A proline sits within a helical stretch of the target, an ABM domain-containing protein, with a glycine right after it. Proline is unusual in a helix because its ring closes onto the backbone and leaves no amide hydrogen to donate. Leucines, a phenylalanine and several glutamates surround this one, giving the site a mix of greasy and charged chemistry.

The target sequence is: MICRYAFFVGTVREGMDEAMRDYVMETMLPLWRRFDGAEQVRVLFGVEQDPDGDPIPLVLAISYQDEAAMNKALESPARYEAKELLPGFFERFLDGHLLHYVMEINSFEPDRS

The binder is a nanobody, and it starts as: DVQLVESGGGLVQAGGSLRLSCAASGFTFSDYYTYWGRQAPGKGREWVSGITPGGIHTAYASSVKGRFTISRDNAKNTLYLQMNNLKPEDTALYYCARADLVGGMLSFYWGQGTQVTVSS

Predicted starting complex, target first:
């Protein structure tokens, strides 16, 4: 299992927090959910961070069975359409930039005592 | 050379309508997200409306939603803004722009703009 993270790094433009969250959930998320081969789609909004860290108001985390499944999703029509929305997203909502990381997932249940 | 040339501005009474055009040249217009912005006297630039390269997704600032309609004609390399029920607060220099994300960073070009003046 792997996850491709998209870190939306930067400062949300003045007064745009609610509008950004609404746009993500109403317009961008439906496209992300249509990525072929995706196992899970998680949308993470920042609630708190260390004061010295770069601001990260939004993270998209999409998990896949393996790298082959991820590469198929990245070539799908839905991914192309979602990519076309990114310039407008930054223009409207976010003074910042986009970073991607692909990570291996290891999941465990917490201890129950 | 990348060019974006706006036209269709002018003087109009409140409640009136105008249609702005933006002629694009020097790049593959159909590959780019495009938008209209405006700048009123003594104010910063305000994003007004945007449209995806294929024209499938549009978005509007809350102050213009329901009154303005963005569209594009990729065969004619032209971006449009239909402005209805104009108000004095809509008075501004209107400019079109293209945007792209290069290496995770926003990159854009603006036209010179066309003046819209709405009298009461």
């Amino acid at each position: 299992m792997i996850c491709r993270y998209a870190f939306f790094v930067g400062t949300v433009r003045e007064g745009m927090d609610e509008a950004m969250r609404d746009y993500v959930m109403e317009t961008m998320l439906p496209l992300w959910r249509r990525f072929d081969g995706a196992e899970q789609v998680r949308v993470l909004f920042g609630v708190e961070q260390d004061p010295d860290g770069d601001p990260i108001p939004l993270v998209l985390a999409i998990s896949y069975q393996d790298e082959a499944a991820m590469n198929k999703a990245l070539e799908s029509p839905a991914r192309y359409e979602a990519k076309e929305l990114l310039p407008g997203f930054f223009e409207r909502f976010l003074d910042g930039h986009l970073l991607h990381y692909v990570m291996e997932i290891n999941s465990f249940e917490p201890d129950r005592s | 050379d990348v060019q974006l040339v706006e036209s269709g501005g002018g003087l109009v009474q409140a409640g009136g309508s105008l249609r702005l055009s933006c002629a694009a040249s020097g790049f593959t217009f159909s590959d780019y997200y495009t938008y209209w912005g405006r700048q009123a006297p003594g104010k910063g630039r305000e994003w007004v409306s945007g449209i995806t390269p294929g024209g499938i997704h549009t978005a509007y600032a809350s102050s213009v939603k329901g009154r303005f309609t963005i569209s594009r004609d990729n065969a004619k390399n032209t971006l449009y803004l239909q402005m209805n029920n104009l108000k004095p607060e809509d008075t501004a220099l209107y400019y079109c722009a293209r945007a792209d994300l290069v290496g995770g960073m926003l990159s854009f070009y603006w036209g010179q703009g066309t003046q819209v003046t709405v009298s009461s």

Residues are numbered sequentially along each chain, not by an antibody scheme, which makes that proline P87. Each trial mutates the baseline, meaning the best design so far, and is compared with it. All structures and binding changes here are computed, and none has been checked by experiment.

Trial 1 makes A99I in the nanobody's CDR3 loop, and the variant is predicted to bind more weakly. Isoleucine adds a branched hydrocarbon where alanine has only a methyl group. Neither the starting design nor the variant can be placed reliably on the target, so no contact explains the loss.

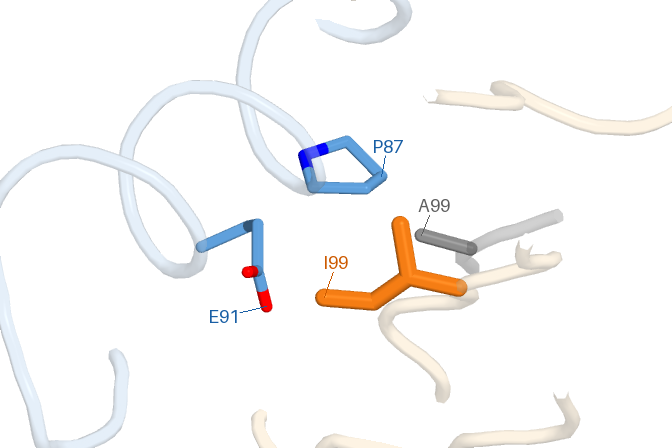
A99I is shown with target P87 and E91, with the old side chain in gray, the new one in orange and the target's residues in blue. Only one of the repeated predictions is pictured each time, with dashes for its possible hydrogen bonds; the description keeps to bonds found in a majority of the models.

In trial 2, D100W also weakens predicted binding. It trades a small acid in CDR3 for the largest aromatic side chain. The binding geometry remains uncertain, and the lost charge cannot be separated from the added bulk.

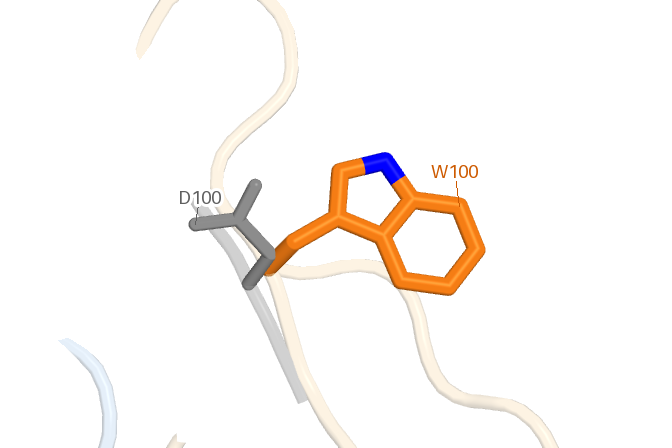
D100W is shown with the old binder laid onto the new pose and no target residue near enough to draw.

Trial 3 moves to CDR2 with H57K, which is predicted to bind more weakly. A compact polar ring gives way to a long, positively charged chain, but without a trustworthy pose, neither can be assigned a partner on the target.

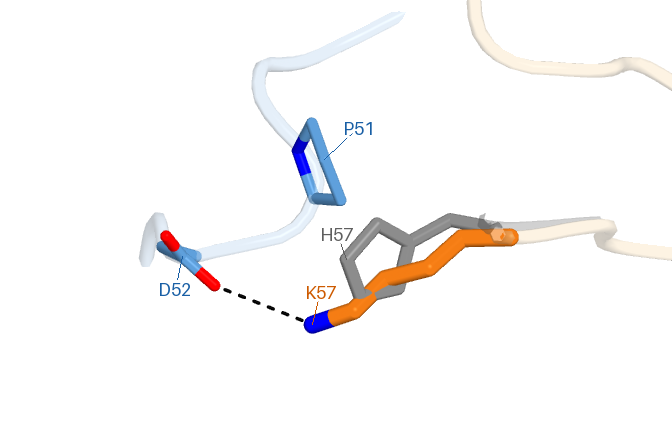
H57K appears with target P51 and D52, the old binder laid onto the new pose.

With L101I in CDR3, trial 4 lowers the predicted affinity. The mutation only moves a branch of the side chain closer to the backbone, and the structures are too uncertain to say why that matters. The starting design is still the baseline.

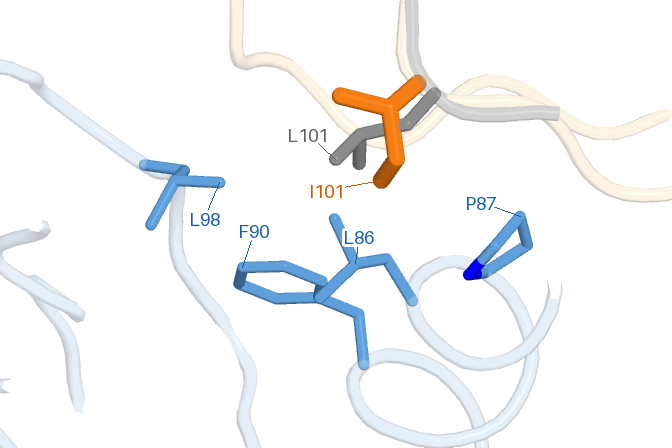
L101I is drawn with target L86, P87, F90 and L98.

Trial 5 makes M105R in CDR3, and this design is predicted to bind far more tightly. The nanobody now takes a well-defined position, with R105 resting against H97 on a target strand. Arginine keeps a long, flexible side chain at this position and adds a positive charge, which may suit a site with several acidic residues, although no salt bridge from R105 appears. M105R joins the baseline.

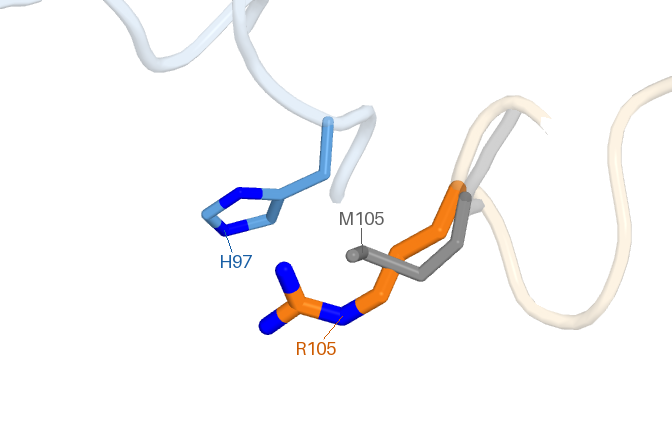
M105R is shown beside target H97.

In trial 6, G104Y at the neighboring position makes predicted binding much weaker. G104 forms a backbone-to-backbone hydrogen bond with the target's L98. Tyrosine keeps that bond and adds packing against target L98 and H100, so the contacts alone do not explain the result. One possibility is that the loop needs a backbone shape that is easy for glycine and costly for tyrosine.

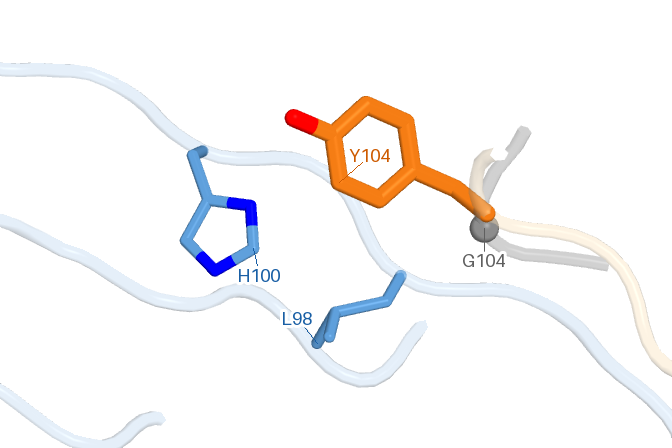
G104Y appears alongside target L98 and H100.

Y35W, the CDR1 mutation of trial 7, is predicted to bind far more weakly. Y35 lies against the target's E91 and hydrogen-bonds to it, whereas the tryptophan variant has no dependable pose. Tryptophan is aromatic too, but it is wider and lacks the hydroxyl, so it probably cannot meet the glutamate in the same way.

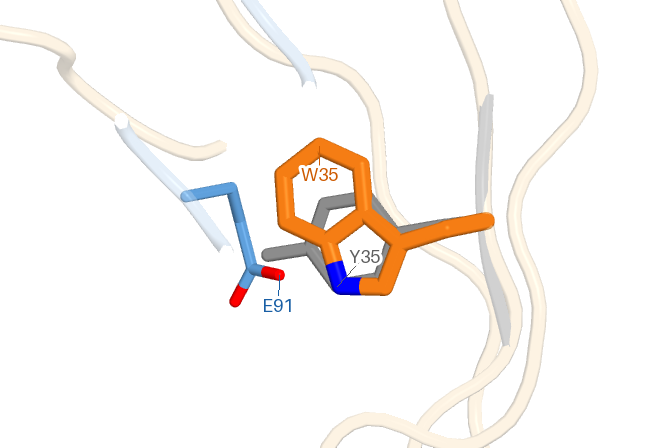
Y35W is shown with target E91, the variant laid onto the earlier design's pose.

Trial 8 returns to CDR3 with D100E, and the variant is predicted to bind more tightly. Glutamate keeps the negative charge and reaches one carbon farther. Both acids only graze the target's P87, so direct contacts offer no clear reason for the gain. The baseline now carries M105R+D100E.

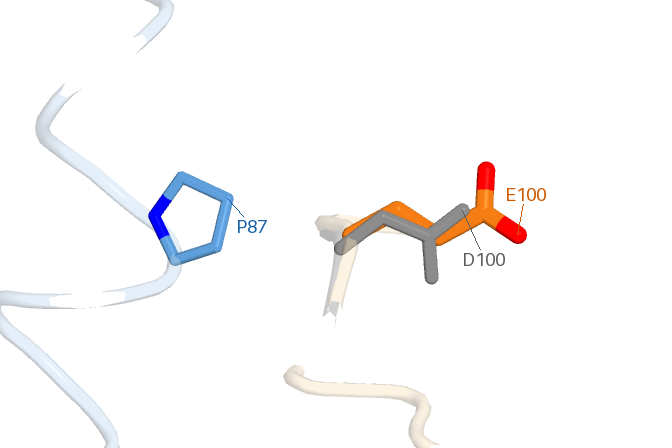
D100E is drawn next to target P87.

For L101W in trial 9, the prediction is much weaker binding. In the baseline, L101 of CDR3 nestles against target L86, P87 and F90, a nonpolar patch well matched to leucine. With tryptophan there, the nanobody can no longer be placed with confidence, which suggests that the double ring is too large for the space.

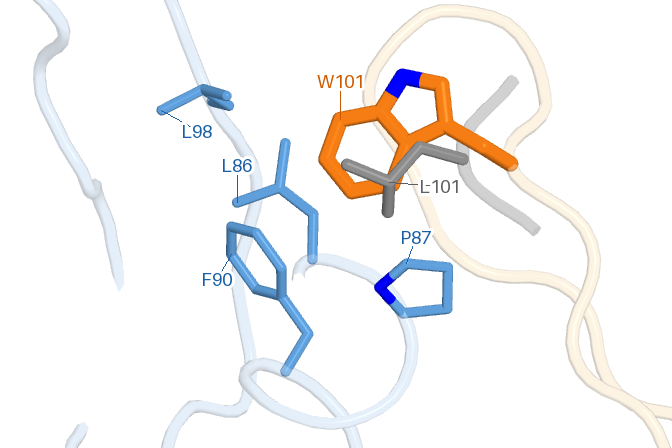
L101W is shown among target L86, P87, F90 and L98.

Trial 10 makes F108S, farther along CDR3, and predicted binding tightens. F108 has no consistent contact with the target, while S108 hydrogen-bonds to target E91. The likely benefit is that a small hydroxyl gives the glutamate a partner that a phenyl ring cannot supply. The baseline becomes M105R+D100E+F108S.

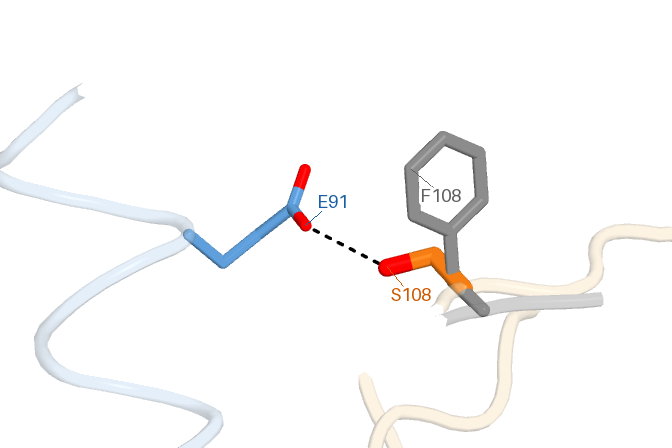
F108S appears beside target E91.

In trial 11, the CDR1 variant Y33V is predicted to bind far more weakly. The tyrosine covers target P87 and G88, whereas valine touches E84 and P87 and gives up G88. Because glycine has no side chain, it leaves a shallow surface on a helix, and a broad ring probably fits there better than a short, branched group.

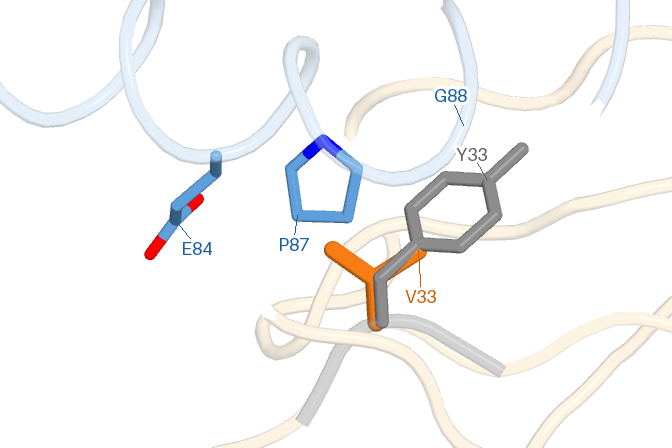
Y33V is drawn with target E84, P87 and G88.

Trial 12 puts T52K into CDR2, and predicted affinity falls sharply. T52 sits against target E84 and L85. Lysine keeps those contacts and adds a salt bridge to E84, but the nanobody shifts: its H57 loses both the hydrogen bond and the packing with target E81, and its L101 comes away from target P87. Making room for the long side chain seems to cost more than the charge pair returns.

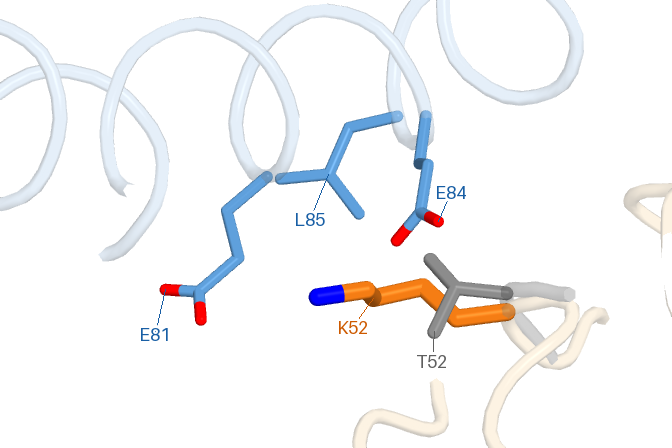
T52K is shown with target E81, E84 and L85.

L106I, in trial 13, leaves predicted binding about the same. Either side chain at this CDR3 position lies against target P87, F90 and E91, so the spot seems to accept an aliphatic group of this size with either branching pattern. The baseline keeps L106.

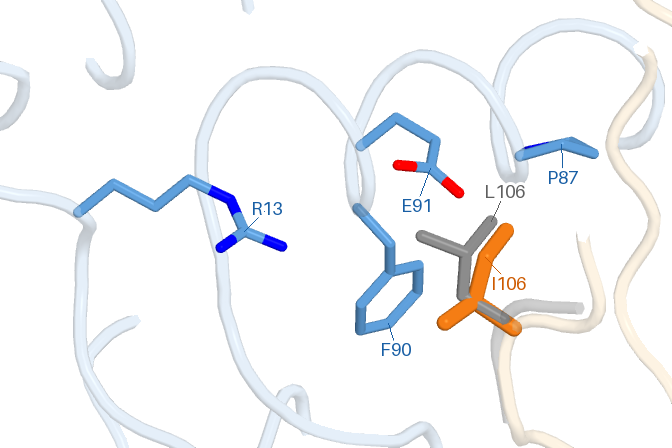
L106I appears with target R13, P87, F90 and E91.

Trial 14 makes I56G in CDR2, with little change in predicted affinity. I56 only brushes the target's E81, and glycine makes no lasting contact. That a whole side chain can go suggests it contributes little to the interface. With nothing gained, I56 stays.

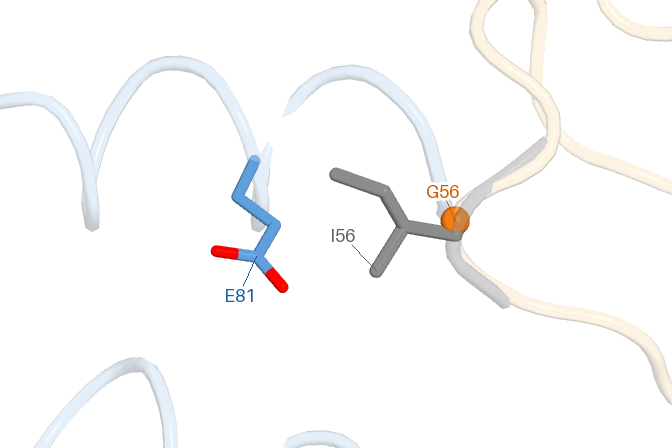
I56G is drawn near target E81.

In trial 15, R105K is predicted to bind about as tightly as the baseline. Lysine makes only glancing contact with target H97, where arginine packs against it. Since the two fare alike and methionine fares much worse in the earlier comparison, positive charge may matter more at this CDR3 position than close packing does. R105 is retained.

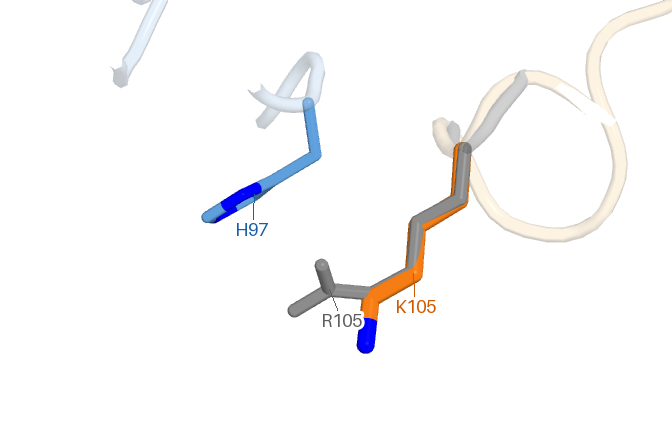
R105K is shown next to target H97.

Trial 16 makes A59Y in CDR2, and the result is predicted to bind much more weakly. Alanine scarcely reaches target Y23 and R92, while tyrosine presses on both and hydrogen-bonds to Y23. Elsewhere, however, the binder's T52 loses target E84 and L85, and its H57 loses the hydrogen bond to E81. The larger residue appears to gain its own contacts by displacing the rest of CDR2.

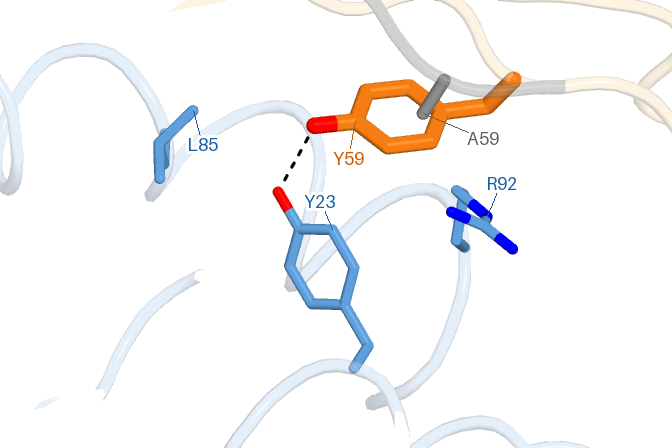
A59Y appears with target Y23, L85 and R92.

With L101V in trial 17, predicted binding is essentially unchanged. Valine is shorter than leucine but still reaches target L86, P87 and F90, so the patch seems to tolerate a smaller side chain far better than a much larger one. Size does not explain the earlier loss with isoleucine, though that comparison involves a design with no settled pose. L101 remains in the baseline.

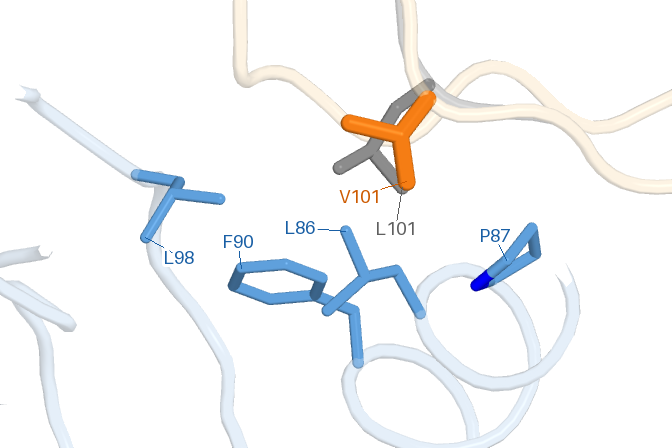
L101V is drawn among target L86, P87, F90 and L98.

Trial 18 makes H57V in CDR2, and the variant is predicted to bind more weakly. H57 hydrogen-bonds to target E81 and lies against both E81 and L85. Valine keeps only the L85 contact, having no polar side-chain atom to offer the glutamate. Lysine also falls short here in the starting design, which hints that histidine's combination of ring shape and hydrogen bonding is what suits the position.

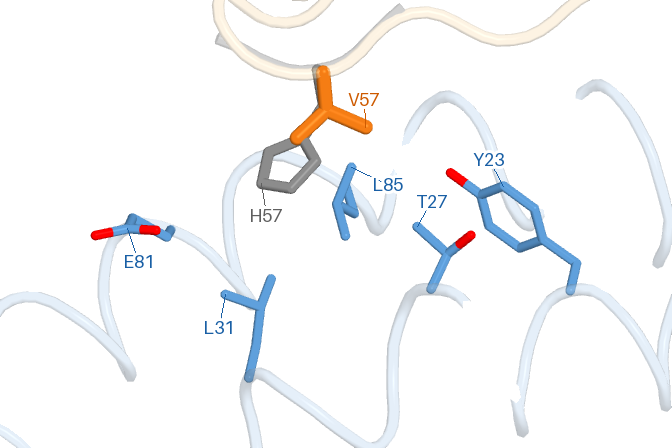
H57V is shown with target Y23, T27, L31, E81 and L85.

The best design overall is M105R+D100E+F108S. It is predicted to bind far more tightly than the start, and its interface is modelled with confidence.

Its sequence is: DVQLVESGGGLVQAGGSLRLSCAASGFTFSDYYTYWGRQAPGKGREWVSGITPGGIHTAYASSVKGRFTISRDNAKNTLYLQMNNLKPEDTALYYCARAELVGGRLSSYWGQGTQVTVSS

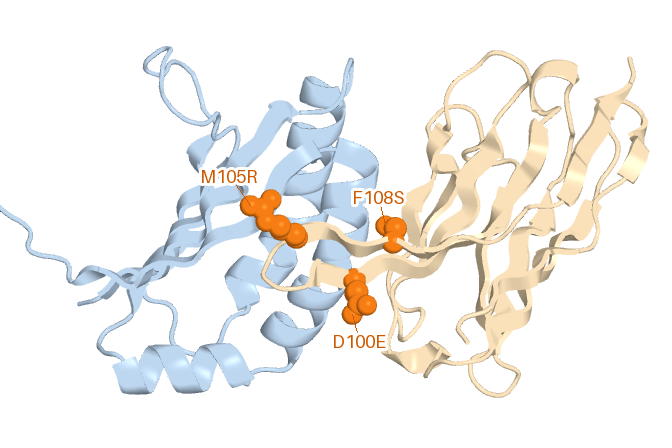
The whole final complex is shown with the target in pale blue, the binder in pale orange and the side chains that differ from the start as orange spheres.

The predictions favor a binder that covers the target's helical surface around P87 with well-sized hydrophobic groups. The binder's Y33 lays an aromatic ring over P87 and G88, leucine or valine at 101 meets L86, P87 and F90, and leucine or isoleucine at 106 meets P87, F90 and E91. The target's glutamates are best served by hydrogen-bonding partners, namely Y35 and S108 for E91, and H57 for E81. The binder's compact T52 rests on E84 and L85. Its P53 and framework W47 touch target E84 and R92 respectively, though neither is varied here.

At the target's strand, the predictions favor glycine at binder position 104, bonded to the backbone of L98, and arginine or lysine at 105, near H97. They also prefer glutamate at binder position 100, for reasons the contacts leave open, while position 56 can do without its side chain.

What they disfavor is extra bulk where the binder already fits: tryptophan at 35 or 101, tyrosine at 59 or 104, and lysine at 52. Replacing the rings at 33 or 57 with valine also weakens predicted binding. On this target, a new salt bridge or hydrogen bond is expected to be a poor trade if it pulls existing contacts apart.